Mutations in a nanobody modelled against a bacterial leucine-responsive regulatory protein

The starting design was a nanobody (VHH) that sat with all three CDR loops against a bacterial leucine-responsive regulatory protein, covering a helix, a loop and the strand that follows. Every structure and binding outcome described here came from computer prediction, and none was measured.

Target sequence: MDSVDWQLLDALQQDSSQSNQSLAERFGLSPATCLRRVRRLREAGWIVREAAILDPERVGALLTAVIEVSLDRQDAGALDAFETRVVAEQAVQQCYRVSPGPDFVLIATVRDMPGYQALAQRLFTTDANVRNVKAFFSVKRAKFDPRVPLPSPSEPSAAASSSRS

Starting nanobody sequence: QVQLVESGGGLVQAEGSLRLSCLVSGDTSGSNFIGWYRQAPGKQREFVARIDWFGLTGYADSVRGRFTISKDNSKKTLYLQMGSLQPEDTAVYYCRLSGEDSYWGQGTQVTVSS

The two are predicted to dock like this:
């Protein structure tokens, strides 16, 4: 990984639809060198997958829930069991183990309140280990950005080691 | 403070029916689930059925189709209608209210004779 590889990753995470020619010109690379570097980054697993980000307004009315889940038993096996069930649900977009506070925070998207109720019944109401669920329903998605901060040549150790999210 | 008092337990023959009641008193704000658990001798306490804050129900697979949970808010009472009882249903049955805090009743004994 050199500074050009980081620049390519940053450009790709912002917009991966750019042509190889456009990327090469942007970073002063030959088209062959750019293609080889990008291929290496994909083959090494730096880019997990590529997906389009859709406009939710054009898809229709969707309901997003931010869900805090607390369990009775919190040993590693109990946490793993709940997590496994949750990550299998297509409606669950994100699942975080958290501390302190609840045991998990989930982000889920469903069509409507009956859709949320069905999900909650499957994941929480029938799970004996679930003690409490608090759901907050999004009224506006002010920002959604899947980009991650990347090291820069001047600050990679300070930025990479920061606990700031 | 919350108090839960179970009643309706007893001895019943296999294939019989029984209705358990749980009287709820105190401040139940902050609760998300109300339901029934049971503990047979030598076994761990297990989930039976509960009602979520939407009023939807959840059942353990072992009781689905045989037991019905319901509540009467005017009487502050949770019910468990148990049908087609088998000796395996013999246990102490506990009422539970859970949310930010968890509250348990003292339990009521159900014994199903073969």
């Amino acid at each position: 990984m050199d500074s050009v590889d980081w620049q390519l990753l940053d450009a790709l995470q912002q917009d991966s639809s750019q042509s190889n020619q456009s990327l090469a010109e942007r970073f002063g690379l030959s088209p062959a060198t750019c293609l080889r570097r990008v291929r290496r980054l994909r083959e090494a697993g730096w880019i997990v997958r590529e997906a389009a980000i859709l406009d939710p307004e054009r898809v229709g009315a969707l309901l997003t829930a931010v869900i805090e889940v607390s369990l009775d038993r919190q040993d590693a096996g109990a946490l793993d069991a709940f997590e496994t069930r949750v990550v299998a649900e297509q409606a669950v977009q994100q699942c975080y183990r958290v501390s302190p506070g609840p045991d998990f925070v989930l982000i889920a998207t469903v069509r409507d309140m009956p859709g949320y109720q069905a999900l909650a019944q499957r994941l929480f109401t029938t799970d004996a280990n679930v003690r409490n669920v608090k759901a907050f329903f999004s009224v506006k998605r002010a920002k959604f950005d899947p980009r991650v901060p990347l090291p820069s040549p001047s600050e990679p150790s300070a930025a990479a080691s920061s606990s700031r999210s | 403070q919350v108090q839960l008092v179970e009643s309706g337990g007893g001895l019943v023959q296999a294939e019989g029916s029984l209705r358990l009641s749980c009287l709820v008193s105190g401040d139940t704000s902050g609760s998300n689930f109300i339901g029934w658990y049971r503990q047979a001798p030598g076994k761990q306490r297990e989930f039976v059925a509960r009602i979520d804050w939407f009023g939807l129900t959840g059942y353990a697979d072992s009781v689905r189709g045989r037991f019905t949970i319901s509540k009467d808010n005017s009487k502050k009472t949770l019910y468990l209608q148990m049908g087609s009882l088998q000796p395996e249903d013999t246990a102490v049955y506990y009422c539970r209210l859970s949310g930010e805090d968890s509250y348990w009743g003292q339990g009521t004994q159900v014994t199903v004779s073969s």

Residues are numbered sequentially along each chain, not by an antibody scheme, and belong to the nanobody unless assigned to the target. In CDR1, N32 and F33 met the target strand, and F33 also reached the helix. In CDR2, R50 hydrogen-bonded to the target backbone where the helix ends, while D52, F54, L56 and T57 lay along the helix. Framework residue F47 rested on target A128. In CDR3, R96 paired with target D72, and S98, G99 and E100 hydrogen-bonded to target R131. Each round mutated the working design, the best one so far, and was compared with it.

Round 1. R50->A, R96->N, S98->F and E100->D were made together. R50 had bonded to the backbone of target F124, T125, D127 and V130, R96 to target D72, and the other two to target R131. The variant was predicted to bind far worse and was dropped. It had no reliable pose. Losing the hydrogen bonds of two arginines was a plausible cause, but the four effects could not be separated.

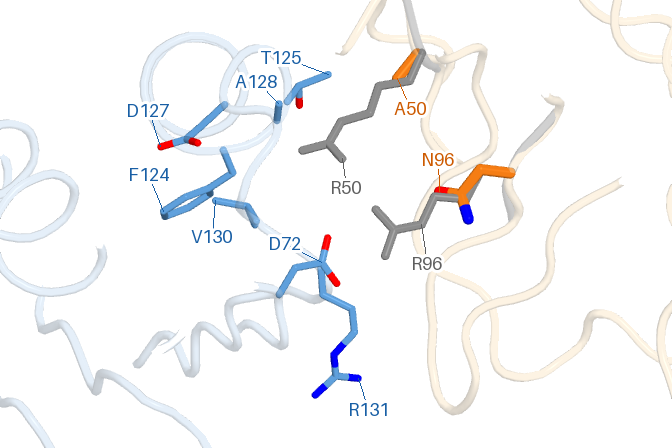
R50->A and R96->N laid onto the earlier pose near target D72, F124, T125 and D127, with old side chains gray, new ones orange and target residues blue. Dashes in these pictures mark polar contacts in a single prediction; the text follows the consensus of the predictions, so the two can differ.

Round 2. L56->G removed a CDR2 side chain that lay against target Q117 and Q121. Predicted binding was about the same, and the working design kept leucine. Glycine only grazed target Q121 and T125, suggesting that leucine's contact with the two polar glutamines had been worth little.

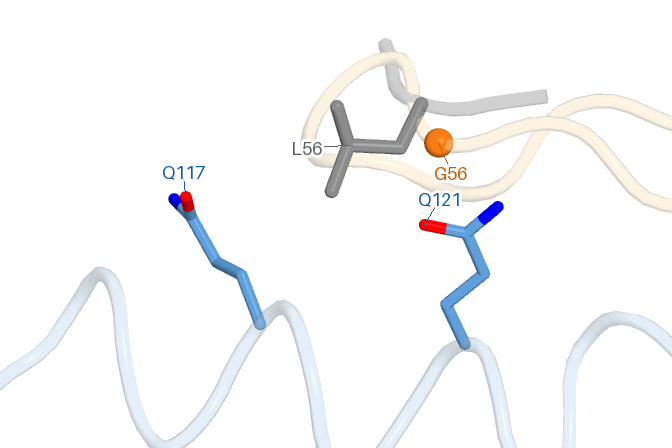
L56->G beside target Q117 and Q121.

Round 3. G58->A added a methyl group in CDR2, where glycine had scarcely reached target T125 and T126. The modelled interaction got stronger, and this became the working design. Alanine packed against both threonines, probably filling a small gap at the end of the helix. Elsewhere, N32 gained packing against target V133, and R50 lost its packing against target T125.

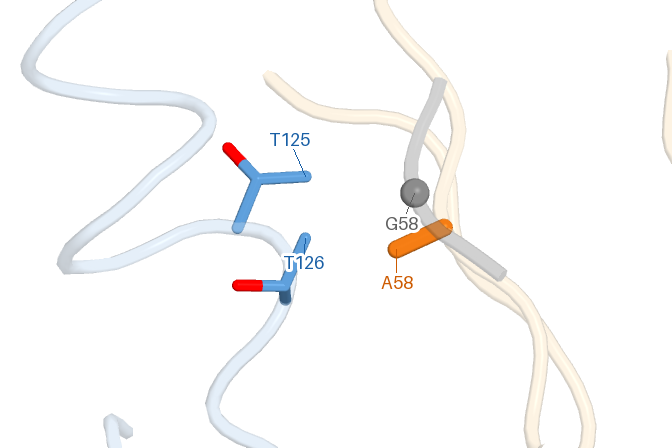
G58->A beside target T125 and T126.

Round 4. This round combined N32->L, R50->Q, A58->F and G99->E. N32 had bonded to the backbone of target V133, R50 to the end of the helix and the loop, and G99 to target R131; A58 had touched target T125 and T126. The set was expected to hurt greatly and was not kept. No dependable pose emerged. Glutamine is shorter than arginine and uncharged, and phenylalanine may have overfilled the space at position 58, but neither explanation was isolated.

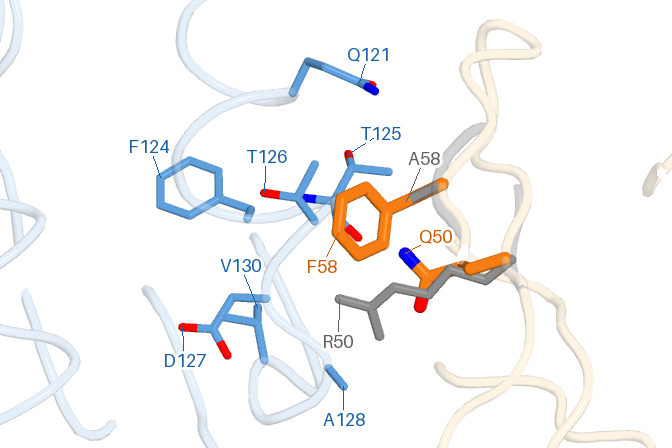
R50->Q and A58->F laid onto the earlier pose near target F124, T125, T126 and D127.

Round 5. G30->N, N32->D and F33->Y in CDR1 accompanied R50->S. G30 had brushed target N132, and N32 and R50 had bonded to the target backbone. F33 had nestled among target F124, T125, V130, R131 and V133. The modelled interaction became far weaker, leaving the working design unchanged. The variant could not be placed with confidence. Possible causes included a hydroxyl in a largely nonpolar site, an acid near backbone carbonyls and the missing arginine.

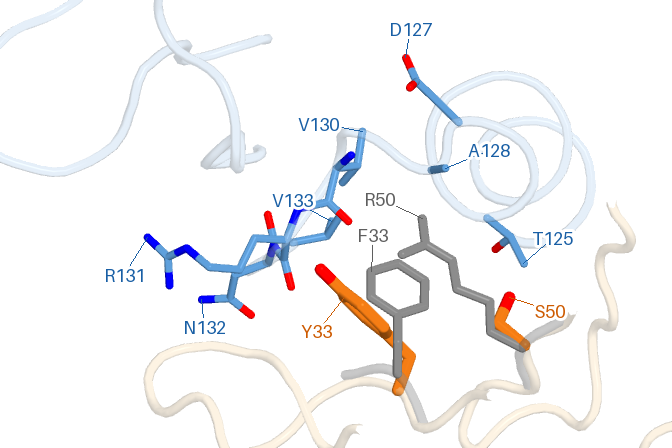
F33->Y and R50->S laid onto the earlier pose near target T125, V130, R131 and V133.

Round 6. S31->A changed a CDR1 residue with no consistent target contact. The prediction was essentially unchanged, and serine stayed. Alanine made no lasting contact either, as expected of a position outside the interface.

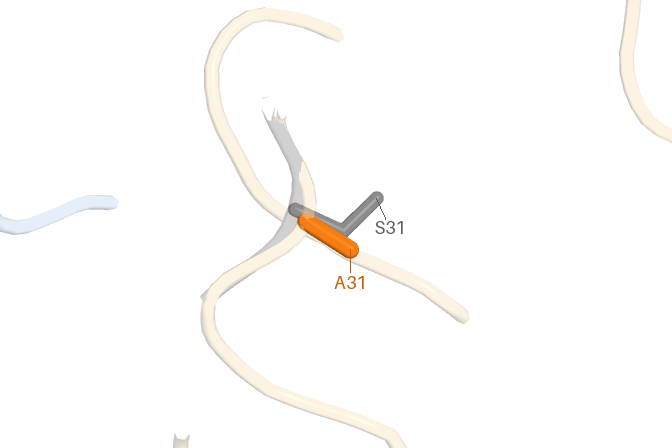
S31->A, with no target residue close enough to be drawn.

Round 7. N32->S shortened the CDR1 residue that packed against target V133 and bonded to its backbone. This variant was predicted to bind better and became the working design. Serine kept the backbone bond and added both a hydrogen bond and packing with target N132, while S98 gained packing against target R131. The smaller polar side chain probably fitted more closely against the strand.

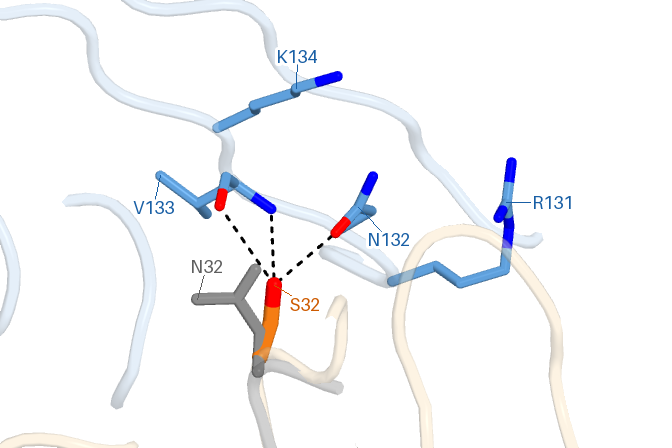
N32->S beside target R131, N132, V133 and K134.

Round 8. L56->G was tried again, now alongside S32, removing the leucine that touched target Q117 and Q121. It was expected neither to help nor to hurt and was not adopted. Glycine made only glancing contact with target Q121 and T125. G99 gained a backbone-to-backbone bond with target R131, and S98 lost its packing there. The leucine again appeared dispensable.

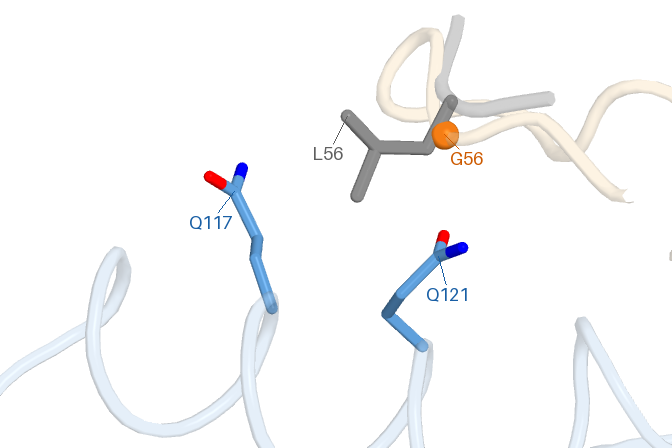
L56->G in the updated design, beside target Q117 and Q121.

Round 9. S98->M replaced a CDR3 serine that packed against target R131 and bonded to its backbone. The variant was predicted to bind worse, so serine was retained. Methionine hardly reached R131, and D52 lost its packing against target T125. A longer side chain without a hydroxyl apparently could not replace the short hydrogen bond.

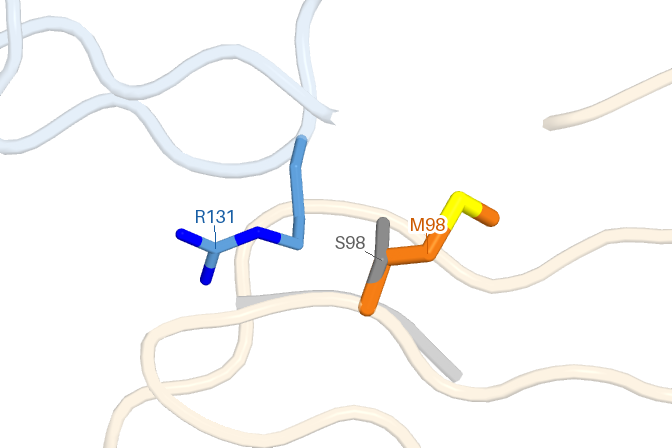
S98->M beside target R131.

Round 10. T57->N altered a CDR2 residue whose backbone bonded to target Q121. The modelled interaction held about level, and threonine remained. Asparagine made the same bond, which probably tolerated the swap because it came from the main chain.

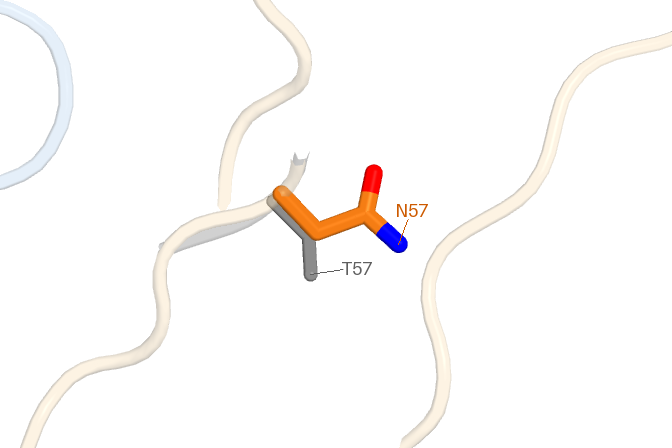
T57->N, with no target residue close enough to be drawn.

Round 11. The mutations were D52->T, L56->Y, R96->S and E100->Q. D52 had hydrogen-bonded to target T125, L56 had touched target Q117 and Q121, and R96 had paired with target D72. E100 had a backbone bond to target R131 and, in this working design, a salt bridge with target K134. Together they were expected to hurt badly and were discarded. The pose shifted: T52 only packed against target T125, S96 lost steady contact, and Q100 bonded to the backbone of target A135. S32 also lost target N132, and F33 lost target F124. Packing by Y56 against target Q121, T125 and T126 apparently could not offset these losses.

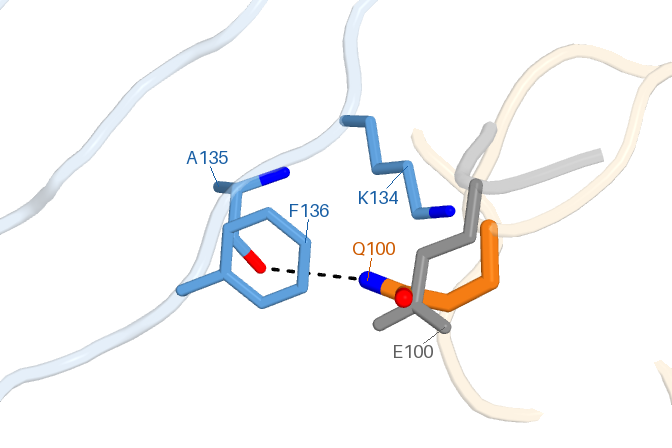
E100->Q near target K134, A135 and F136, with the old binder laid onto the new pose.

Round 12. G30->R, R50->K, F54->E and R96->G were introduced together. G30 had skimmed target N132, R50 had made four backbone bonds, F54 had lain against the helix around target Y116 and Q117, and R96 had paired with target D72. Predicted binding was far worse, and the working design stood. In a shifted pose, K50 bonded to target F124, D127 and V130 but only packed against T125. R30, E54 and G96 made little or no contact, and S32 lost its bonds to the strand. New contacts from Y37, D52 and L56 did not compensate. Lysine seemed a partial substitute for arginine, though its own cost could not be determined.

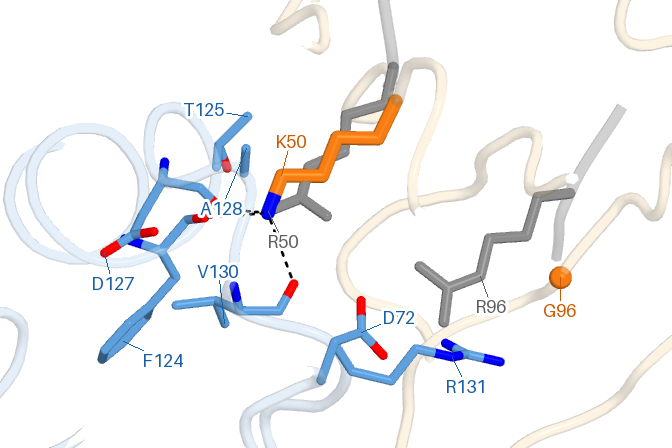
R50->K and R96->G near target D72, F124, T125, D127 and V130.

Round 13. S102->T enlarged a CDR3 residue that had no steady contact with the target. Modelled binding stayed much as it was, and the mutation was not carried forward. Threonine just reached target R131, probably too lightly to matter.

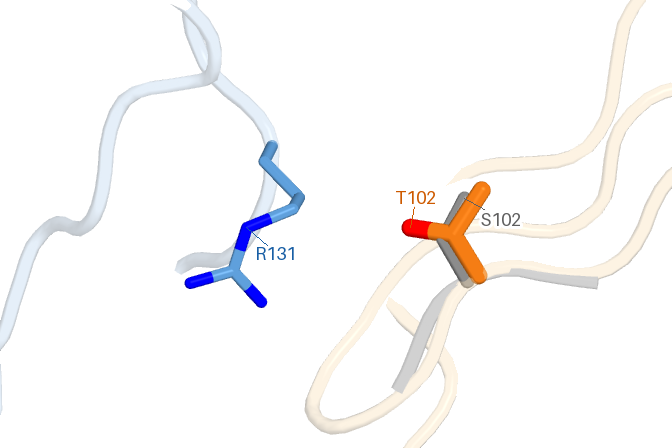
S102->T beside target R131.

Round 14. W53->I and L56->G in CDR2 were combined with E100->R and S102->V in CDR3. W53 and S102 had lacked steady contacts, L56 had touched target Q117 and Q121, and E100 had engaged target R131 and K134. The modelled interaction got stronger, and all four entered the working design. V102 packed against target R131, and R100 kept the backbone bond to it without the salt bridge to K134. I53 stayed clear of the target, G56 barely met it, and R50 gained packing against target A128. Valine against the arginine's aliphatic stem was a plausible contributor, but no single mutation could be credited; L56->G alone had made no appreciable difference.

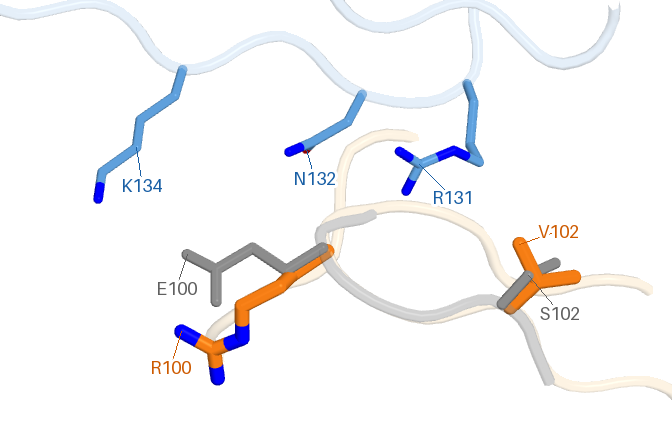
E100->R and S102->V beside target R131, N132 and K134.

Round 15. S32->Q, R50->Y, D52->T and R100->P were applied together. S32 had bonded to target N132 and V133, R50 to four target backbone positions, D52 to target T125, and R100 through its backbone to target R131. The variant was predicted to bind much worse and was set aside. Its pose was too uncertain to interpret. All four mutations changed hydrogen-bonding residues, and proline has no backbone NH, so several losses may have added up.

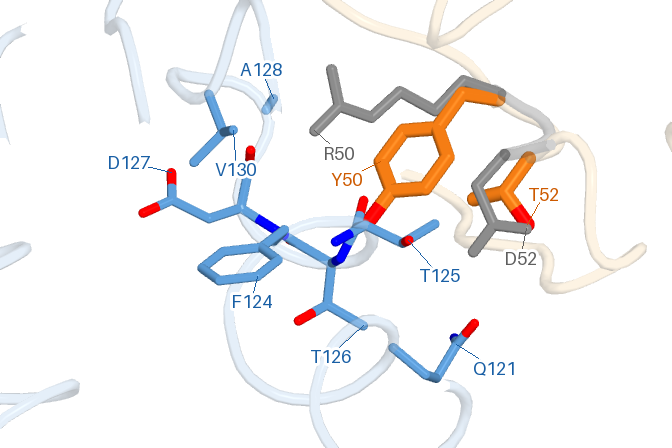
R50->Y and D52->T laid onto the earlier pose near target Q121, F124, T125 and D127.

Round 16. F33->L replaced the CDR1 ring that sat among target F124, T125, V130, R131 and V133. The modelled interaction weakened sharply, and phenylalanine was kept. Leucine touched only target V130. S32 lost its packing against target N132, and R50 lost its bonds to target F124 and T125, although it packed against the latter. The ring probably both filled the site and held its neighbours in position.

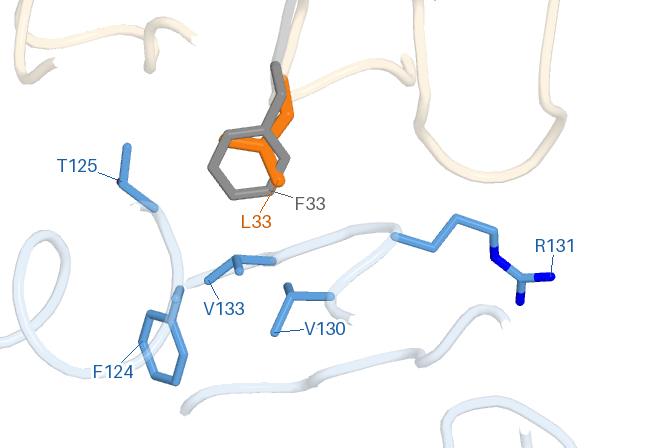
F33->L among target F124, T125, V130, R131 and V133.

Round 17. R50->F changed only the arginine that bonded to the backbone of target F124, T125, D127 and V130 and rested on target A128. This was expected to hurt severely, and arginine stayed. No trustworthy pose was found. Carbonyls at the end of a helix favor a positively charged hydrogen-bond donor, which a phenyl ring cannot supply. The same loss may have contributed whenever R50 was replaced earlier.

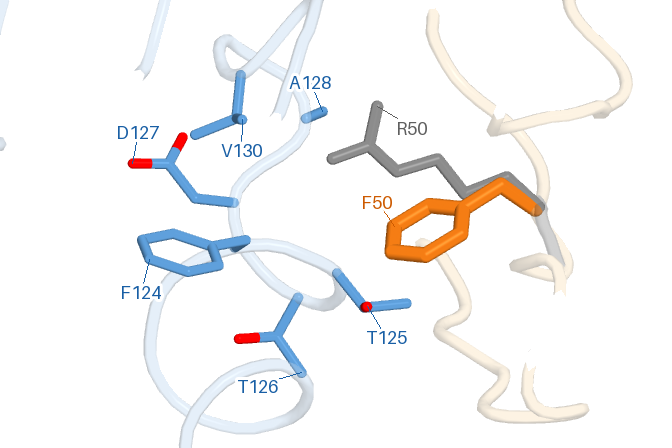
R50->F laid onto the earlier pose near target F124, T125, D127, A128 and V130.

Round 18. D52->R reversed the charge of the CDR2 residue that packed against and hydrogen-bonded to target T125. The variant was predicted to bind far worse and was rejected. It lacked a confident pose, so the cause could only be inferred: arginine was probably too long, could not accept the threonine's hydrogen bond, and put a second positive charge near R50.

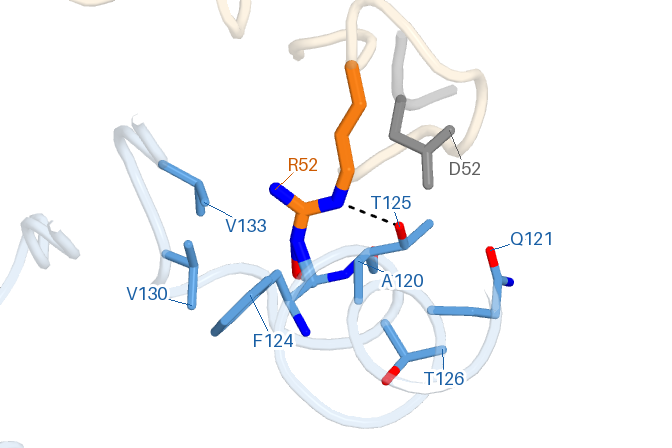
D52->R near target Q121, F124, T125 and V133.

The best design was the one from round 14, carrying N32->S, W53->I, L56->G, G58->A, E100->R and S102->V. It was predicted to bind far better than the starting design, with a confidently modelled interface.

Final nanobody sequence: QVQLVESGGGLVQAEGSLRLSCLVSGDTSGSSFIGWYRQAPGKQREFVARIDIFGGTAYADSVRGRFTISKDNSKKTLYLQMGSLQPEDTAVYYCRLSGRDVYWGQGTQVTVSS

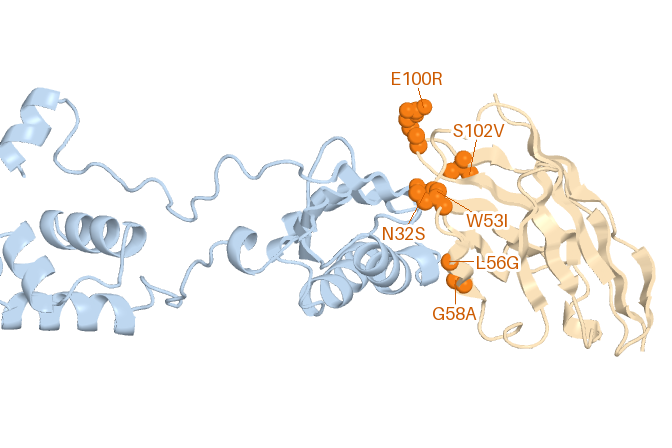
The final complex, with the target pale blue, the nanobody pale orange and side chains that differ from the start as orange spheres.

The predictions favored a binder that gripped the end of the target helix and the nearby strand together. The core needed arginine at position 50 for the backbone of target F124, T125, D127 and V130, phenylalanine at 33 for the largely nonpolar site between helix and strand, and a short hydrogen-bond acceptor, aspartate, at 52 for target T125. Small residues were favored around it: serine at 32 for target N132 and V133, alanine at 58 for target T125 and T126, and serine at 98 for target R131.

F47 on target A128, F54 on target Y116 and Q117, the R96 salt bridge to target D72 and V102 on target R131 completed the modelled interface, though none was tested alone. Positions 57, 99 and 100 bonded through their backbones, and positions 31, 56 and 57 tolerated the single mutations tried. The predictions argued against replacing R50, shrinking F33 to leucine, putting arginine at 52 or methionine at 98, and changing several hydrogen-bonding residues at once.